# A helical minibinder at the surface of an AIG2-like protein

The starting design is a 71-residue minibinder that rests two helices against a gamma-glutamylcyclotransferase AIG2-like domain-containing protein from Pseudonocardiaceae.

Target sequence: MFVYGTLQPGQSAWGLVEPLTSGSPEPARASGTLHDTGLGYPALRPGGGVANVPGHVLRLTSPEEALPVLDEYEGDEYRRVRVTLPDGRVCWTYLWRGPVDGFAELPEGWV

Starting design: SEEDLPPRGRREVRRLRVLRYLIRLAREKLAAATTAEAKAEIRRRYTTLLDFIDPNSPEYPQMQAIVKAAE

A model of the two together, with the target as the first chain:
């Protein structure tokens, strides 16, 4: 699972996901563009050239147990997809469904 | 209902549902834990969660009791 927002270590929802993971989070990058929704969480969109979106890869102890929980947390504003990271790893991640017009871009990631 | 809330309010409702589910999951894992190693794993995984729960909420003492029972 690639996470880039509030589910990252040190972020507001880390404690909700950490019980579902094994090992340490691994720093990683995804391709796309990151935007600030202004609501306290970011939006990842595919495309817009080769942009490195900083985040982490999490190892889910039991995807069957964890994915329904993470789907509930992210809600209907996001779609869960498989992506191939620039380093070749295939991961689940959450893509923003809605428009991003009017959101500020976050070229340095979610901090 | 949840659908009538602004996006931030809907996110807070979903966060609370997830938290309650994680508490239920932790109780099930504790009830199934027959070894000290299994209990130590519960303590490691769920102690971090306590830092993400409002200490004045009903959920905080529930999670705290699970972690204490895994000692």
């Amino acid at each position: 699972m690639f996470v880039y927002g509030t589910l990252q270590p040190g972020q507001s929802a880390w404690g909700l996901v950490e019980p579902l993971t094994s090992g340490s989070p691994e720093p990683a990058r995804a391709s796309g563009t990151l935007h600030d929704t202004g609501l306290g969480y970011p939006a990842l969109r595919p495309g817009g050239g080769v942009a490195n979106v900083p985040g982490h890869v999490l190892r889910l102890t039991s995807p069957e147990e964890a994915l329904p929980v993470l789907d509930e947390y992210e809600g209907d504003e996001y779609r869960r997809v498989r992506v191939t990271l620039p380093d070749g790893r295939v991961c689940w991640t959450y893509l923003w469904r809605g428009p991003v017009d009017g959101f500020a871009e976050l070229p340095e990631g979610w901090v | 209902s949840e659908e009538d809330l602004p996006p931030r309010g809907r996110r807070e409702v979903r966060r609370l549902r997830v938290l309650r589910y994680l508490i239920r999951l932790a109780r099930e894992k504790l009830a199934a834990a027959t070894t000290a190693e299994a209990k130590a794993e519960i303590r490691r995984r769920y102690t971090t969660l306590l830092d993400f729960i409002d200490p004045n909420s009903p959920e905080y003492p529930q999670m705290q009791a699970i972690v204490k029972a895994a000692e």

Binder helix 1 runs from the target's loop residues L39 and Y41 across a helical surface that includes Y73, E72, V69 and L16. Helix 2 lies along the target stretch from S12 to T21. All structures and outcomes here are model predictions, and experiments might show otherwise.

Each round edits the baseline, the best design so far, and only edits that improve on it are carried forward.

## 1. R11N and R17V

In helix 1, R11 hydrogen-bonds to target T6 and Y73 and lies against Y41 and Y73, while binder R17 forms a salt bridge with target E72. The predicted outcome for target engagement is a loss. N11 makes no lasting contact, V17 touches E72 without pairing charges, and the binder shifts. Either edit could be responsible.

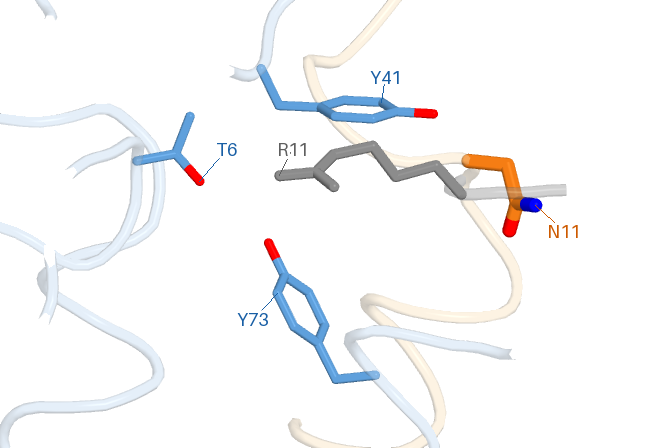
R11N beside target T6, Y41 and Y73, with the old side chain gray, the new one orange and target residues blue. Throughout, dashed lines are the polar contacts of just the one model drawn; some don't hold up in repeat predictions, and the text doesn't count them.

## 2. R11L

Leucine replaces the arginine that reaches target T6, Y41 and Y73. This variant's modelled binding is far weaker than the baseline's. It cannot be placed reliably on the target, which suggests that a hydrocarbon side chain alone is insufficient here.

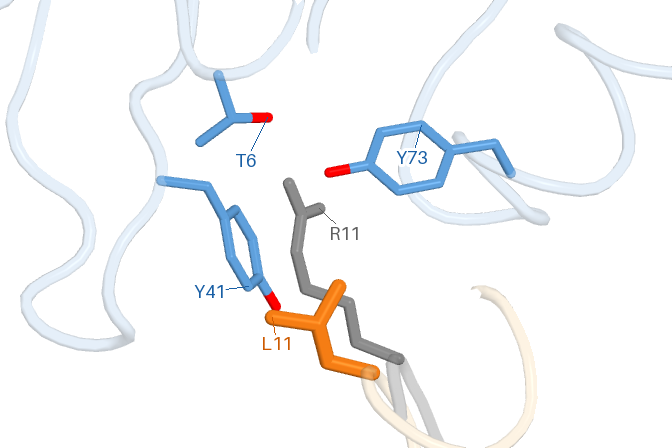
R11L, overlaid on the baseline's pose, near target T6, Y41 and Y73.

## 3. T48H

T48, in helix 2, only grazes target W14, G15 and E18. The computed effect of histidine on binding is favorable, and T48H joins the baseline. H48 rests against E18 and hydrogen-bonds to it, probably because imidazole spans a gap that threonine cannot.

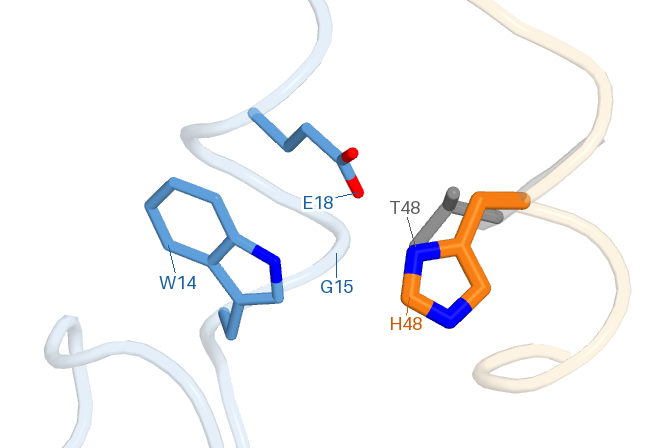
T48H near target W14, G15 and E18.

## 4. R8D, R11Q and R15K

Along helix 1, R8 contacts target G38 and L39, R11 meets target T6, Y41 and Y73, and R15 touches target S12 and L16. Together, the edits push predicted binding sharply downward. D8 disengages, Q11 keeps only a hydrogen bond to Y73, and K15 retains L16. Lost positive charge at binder positions 8 and 11 is one plausible cause.

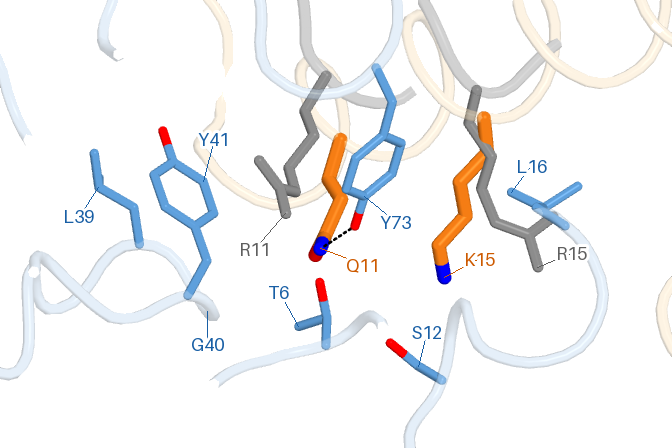
R11Q and R15K among target T6, S12, L16, Y41 and Y73.

## 5. R8H, R15P and L25F

R8 and R15 hydrogen-bond to the target backbone at G38 and S12, and L25, further along helix 1, touches target E65. Bearing these edits, the binder is expected to bind much less strongly. No dependable pose emerges. Proline may disrupt helix 1, although its effect is not isolated.

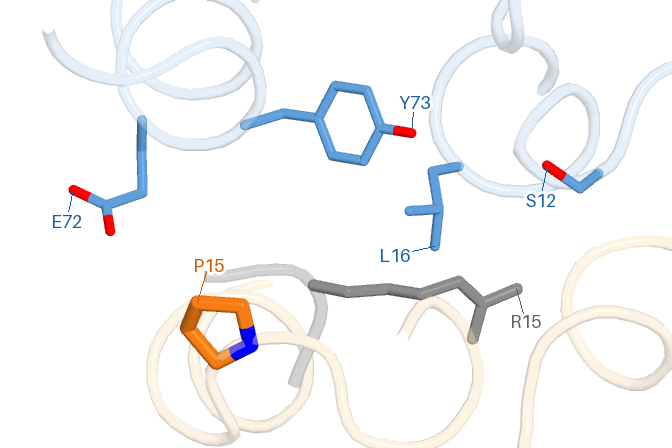
R15P, overlaid on the baseline's pose, near target S12, L16, E72 and Y73.

## 6. R11Y

An aromatic ring replaces the arginine beside target T6, Y41 and Y73. The modelled result is a large loss of engagement. Y11 still touches both tyrosines and hydrogen-bonds to Y73, but the T6 bond disappears and binder R8 releases the target loop. Similar packing apparently cannot replace arginine's charge or flexibility.

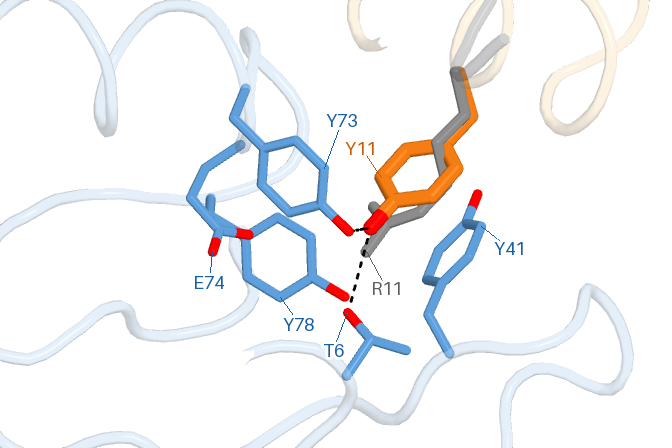
R11Y among target T6, Y41, Y73, E74 and Y78.

## 7. R11P, R17N and R45T

R11 sits against the target tyrosines, R17 pairs with target E72, and R45 in helix 2 hydrogen-bonds to target P19, T21 and T61. Computed binding for this variant falls far below the baseline's. P11 has no stable contact, N17 hydrogen-bonds to E72, and T45 merely touches P19. Losing R11 would fit earlier rounds, but all three edits may contribute.

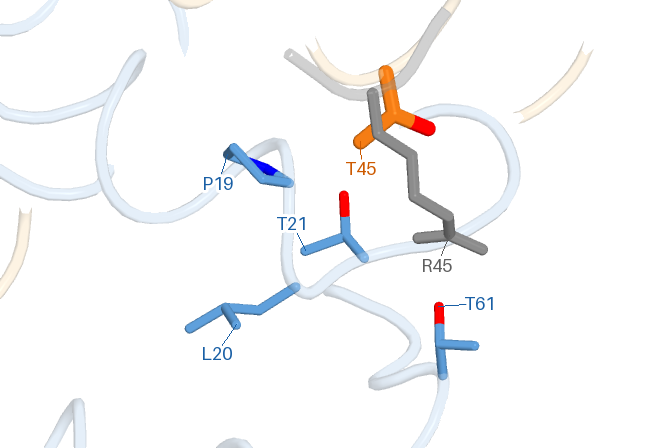
R45T near target P19, L20, T21 and T61.

## 8. R11K, L25I and Y46F

R11 contacts target T6, Y41 and Y73, L25 meets target E65, and Y46 in helix 2 covers target P19. The predicted effect on binding is about nil, so the baseline stands. I25 and F46 keep their partners, and K11 lies against both tyrosines without arginine's hydrogen bonds. A long, positive side chain may therefore matter more than those bonds.

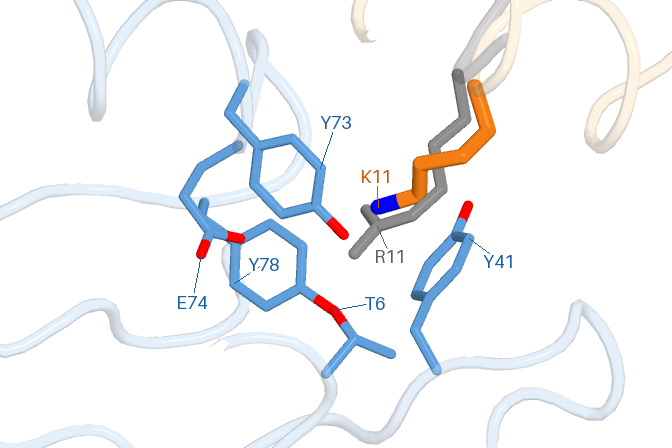
R11K among target T6, Y41, Y73, E74 and Y78.

## 9. R14N

R14, in helix 1, hydrogen-bonds to the target backbone at E72 and Y73 and leans on E72 and G75. Asparagine drives modelled binding steeply down. N14 bonds to E72 and touches Y73, but loses the Y73 backbone bond and the G75 contact. Arginine's reach and charge probably suit the carbonyls at this target helix end.

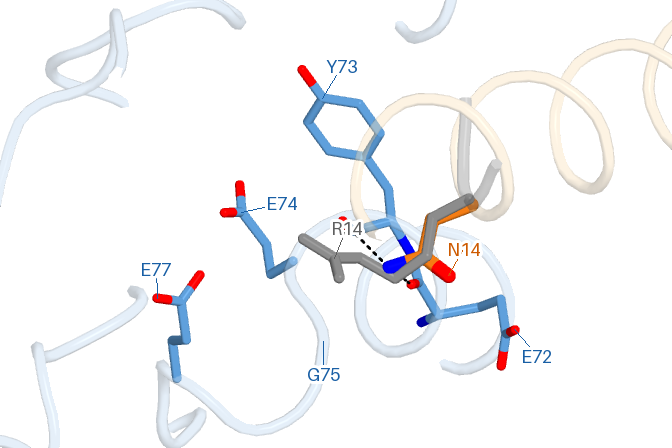
R14N beside target E72, Y73, E74, G75 and E77.

## 10. L19I and F52V

L19 in helix 1 has no persistent partner, while F52 in helix 2 covers target S12, W14 and G15. With both edits, the binder is predicted to hold the target more strongly, and both enter the baseline. I19 reaches target L16, and V52 settles on G15 and L16. These branched side chains may fit better around that leucine, though neither earns separate credit.

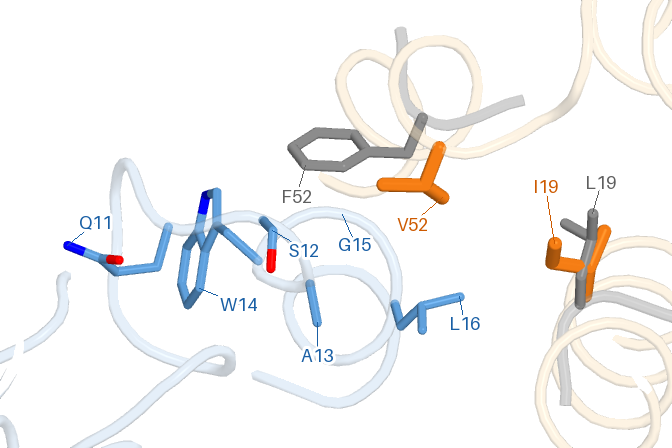
F52V and L19I near target S12, W14, G15 and L16.

## 11. R44E and R45L

In helix 2, R44 brushes target E18, and R45 now hydrogen-bonds to target T21 and G23. The computed outcome is essentially no change in engagement, and neither edit is kept. E44 remains peripheral, and L45 rests on target P19. The R45 hydrogen bonds appear replaceable, perhaps because water competes for them.

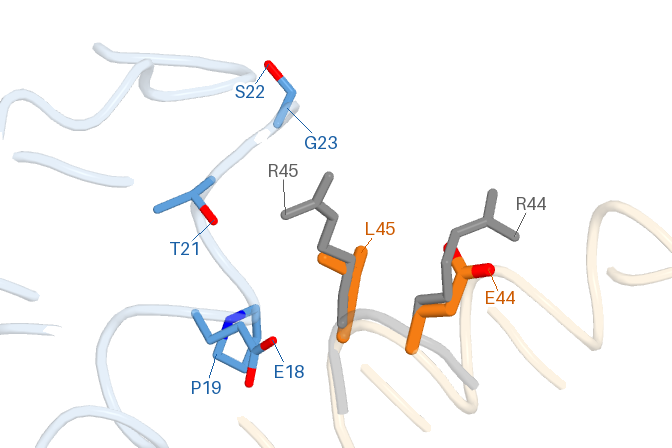
R45L and R44E near target E18, P19, T21, S22 and G23.

## 12. K39R, H48S and V52N

In helix 2, K39 has no regular target contact, H48 meets target W14 and E18, and V52 touches target G15 and L16. This variant's predicted binding is weaker than the baseline's. R39 stays unengaged, S48 bonds to E18 without histidine's packing, and N52 keeps valine's partners. Lost ring contact or a polar amide beside L16 could explain the decline.

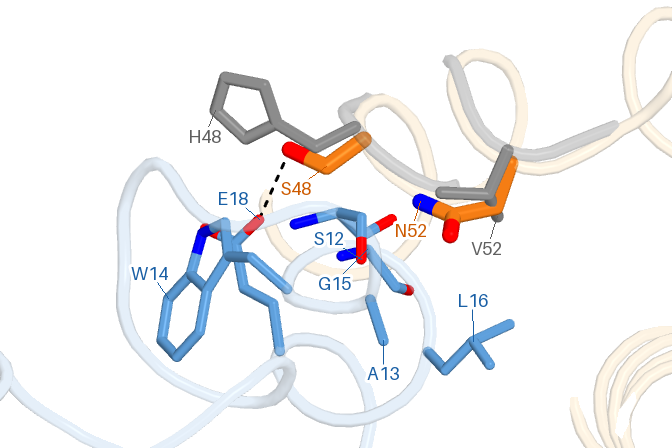
V52N and H48S near target W14, G15, L16 and E18.

## 13. R15K

In the current baseline, binder R15 lies against target L16. Lysine has a favorable effect on modelled binding and is carried forward. K15 meets target Y73, where its slimmer tip may fit better. This suggests that the other edits caused the loss in round 4, although the baseline has since changed.

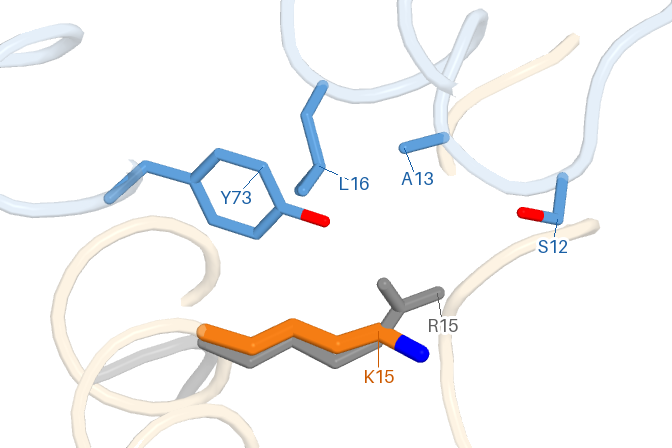
R15K near target S12, A13, L16 and Y73.

## 14. H48N and E71Q

H48 contacts target W14 and E18, while the binder's terminal E71 has no steady partner. These edits leave predicted binding about where it was and are not retained. N48 preserves the E18 hydrogen bond, and Q71 stays free. The histidine ring thus seems dispensable when asparagine supplies that bond.

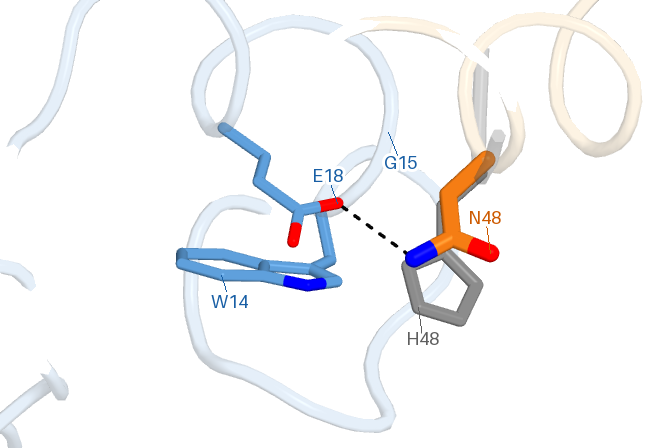
H48N near target W14, G15 and E18.

## 15. I53F

I53 sits in a binder loop without sustained target contact. Carrying phenylalanine there, the binder is expected to bind less strongly. F53 also finds no partner, although binder L49 gains contact with target G15 and L16. The contacts do not explain the loss.

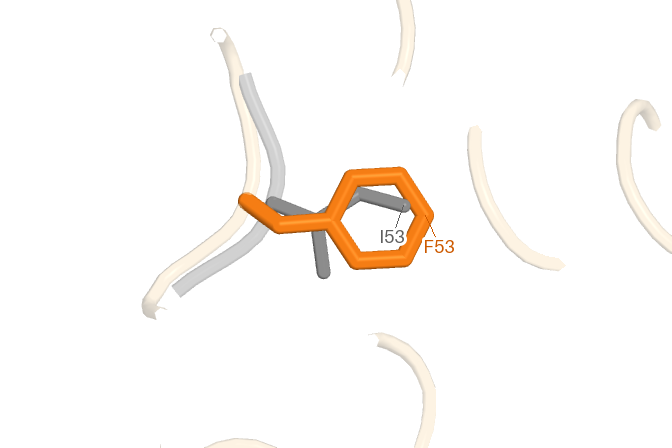
I53F, with no target residue close enough to draw.

## 16. Y21R, H48N and V52Q

Y21 in helix 1 rests on target V69, H48 on target W14 and E18, and V52 on target L16. The computed outcome for engagement is a loss. R21 only skims V69, N48 keeps the E18 bond, and Q52 adds a bond to the target's S12 backbone. Since H48N is tolerated in round 14, greater polarity at position 21 or 52 is the likelier cause.

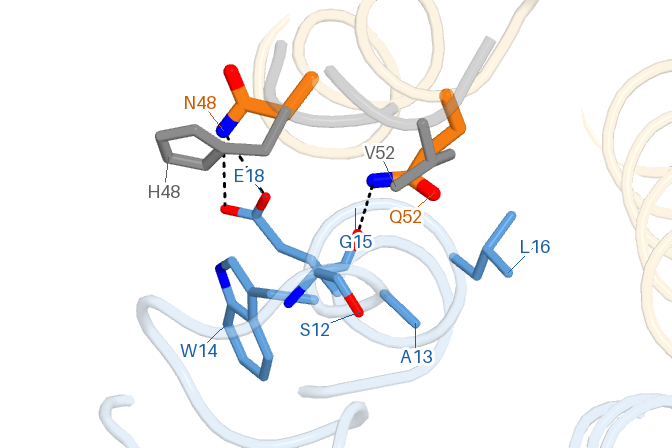
V52Q and H48N near target S12, W14, G15, L16 and E18.

## 17. R17F, V18L and L49F

In helix 1, R17 pairs with target E72, and V18 touches target V69, E72 and Y73. L49 in helix 2 grazes target G15 and L16. This variant's modelled binding is stronger than the baseline's, and all three edits are kept. F17 gives up the salt bridge, F49 remains marginal, and L18 spans target L16 and Y73. Leucine may fill that space better, but no variant isolates it.

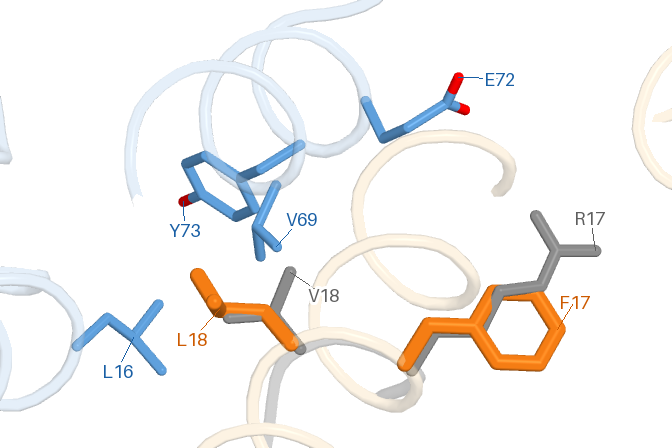
V18L and R17F near target L16, V69, E72 and Y73.

## What the target wants

The best design comes from round 17 and is predicted to bind far better than the start. It carries R15K, R17F, V18L, L19I, T48H, L49F and F52V.

Final design: SEEDLPPRGRREVRKLFLIRYLIRLAREKLAAATTAEAKAEIRRRYTHFLDVIDPNSPEYPQMQAIVKAAE

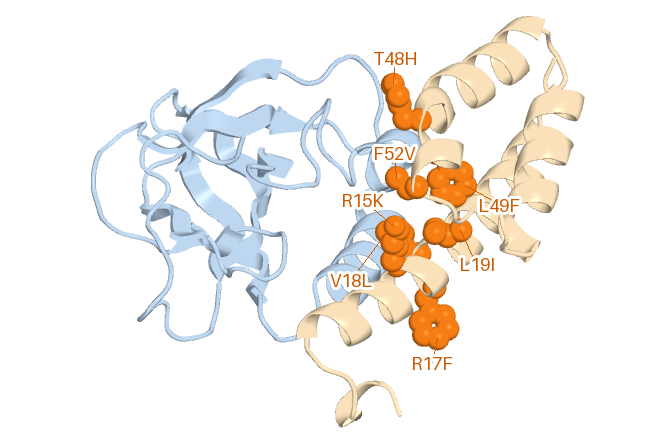
The final complex, with the target pale blue, the binder pale orange and side chains that differ from the start as orange spheres.

The predictions favor long, positive side chains on helix 1 around target Y41 and Y73: arginine or possibly lysine at binder position 11, arginine at 14 and lysine at 15. Binder R8 holds the nearby target loop, though it is never edited alone.

Around target L16 they favor aliphatic packing from binder L18, I19 and V52, all introduced in combined edits. The unchanged Y21, L22 and Y46 extend this surface to target V69 and P19. Facing target E18, position 48 does best with a hydrogen-bonding histidine or asparagine. The R17 salt bridge and R45 hydrogen bonds appear expendable.

The predictions disfavor neutral residues at binder position 11, shortening R14 to asparagine, and phenylalanine at 53. Less certainly, they also argue against proline within helix 1, a charged residue at 21 and polar amides at 52.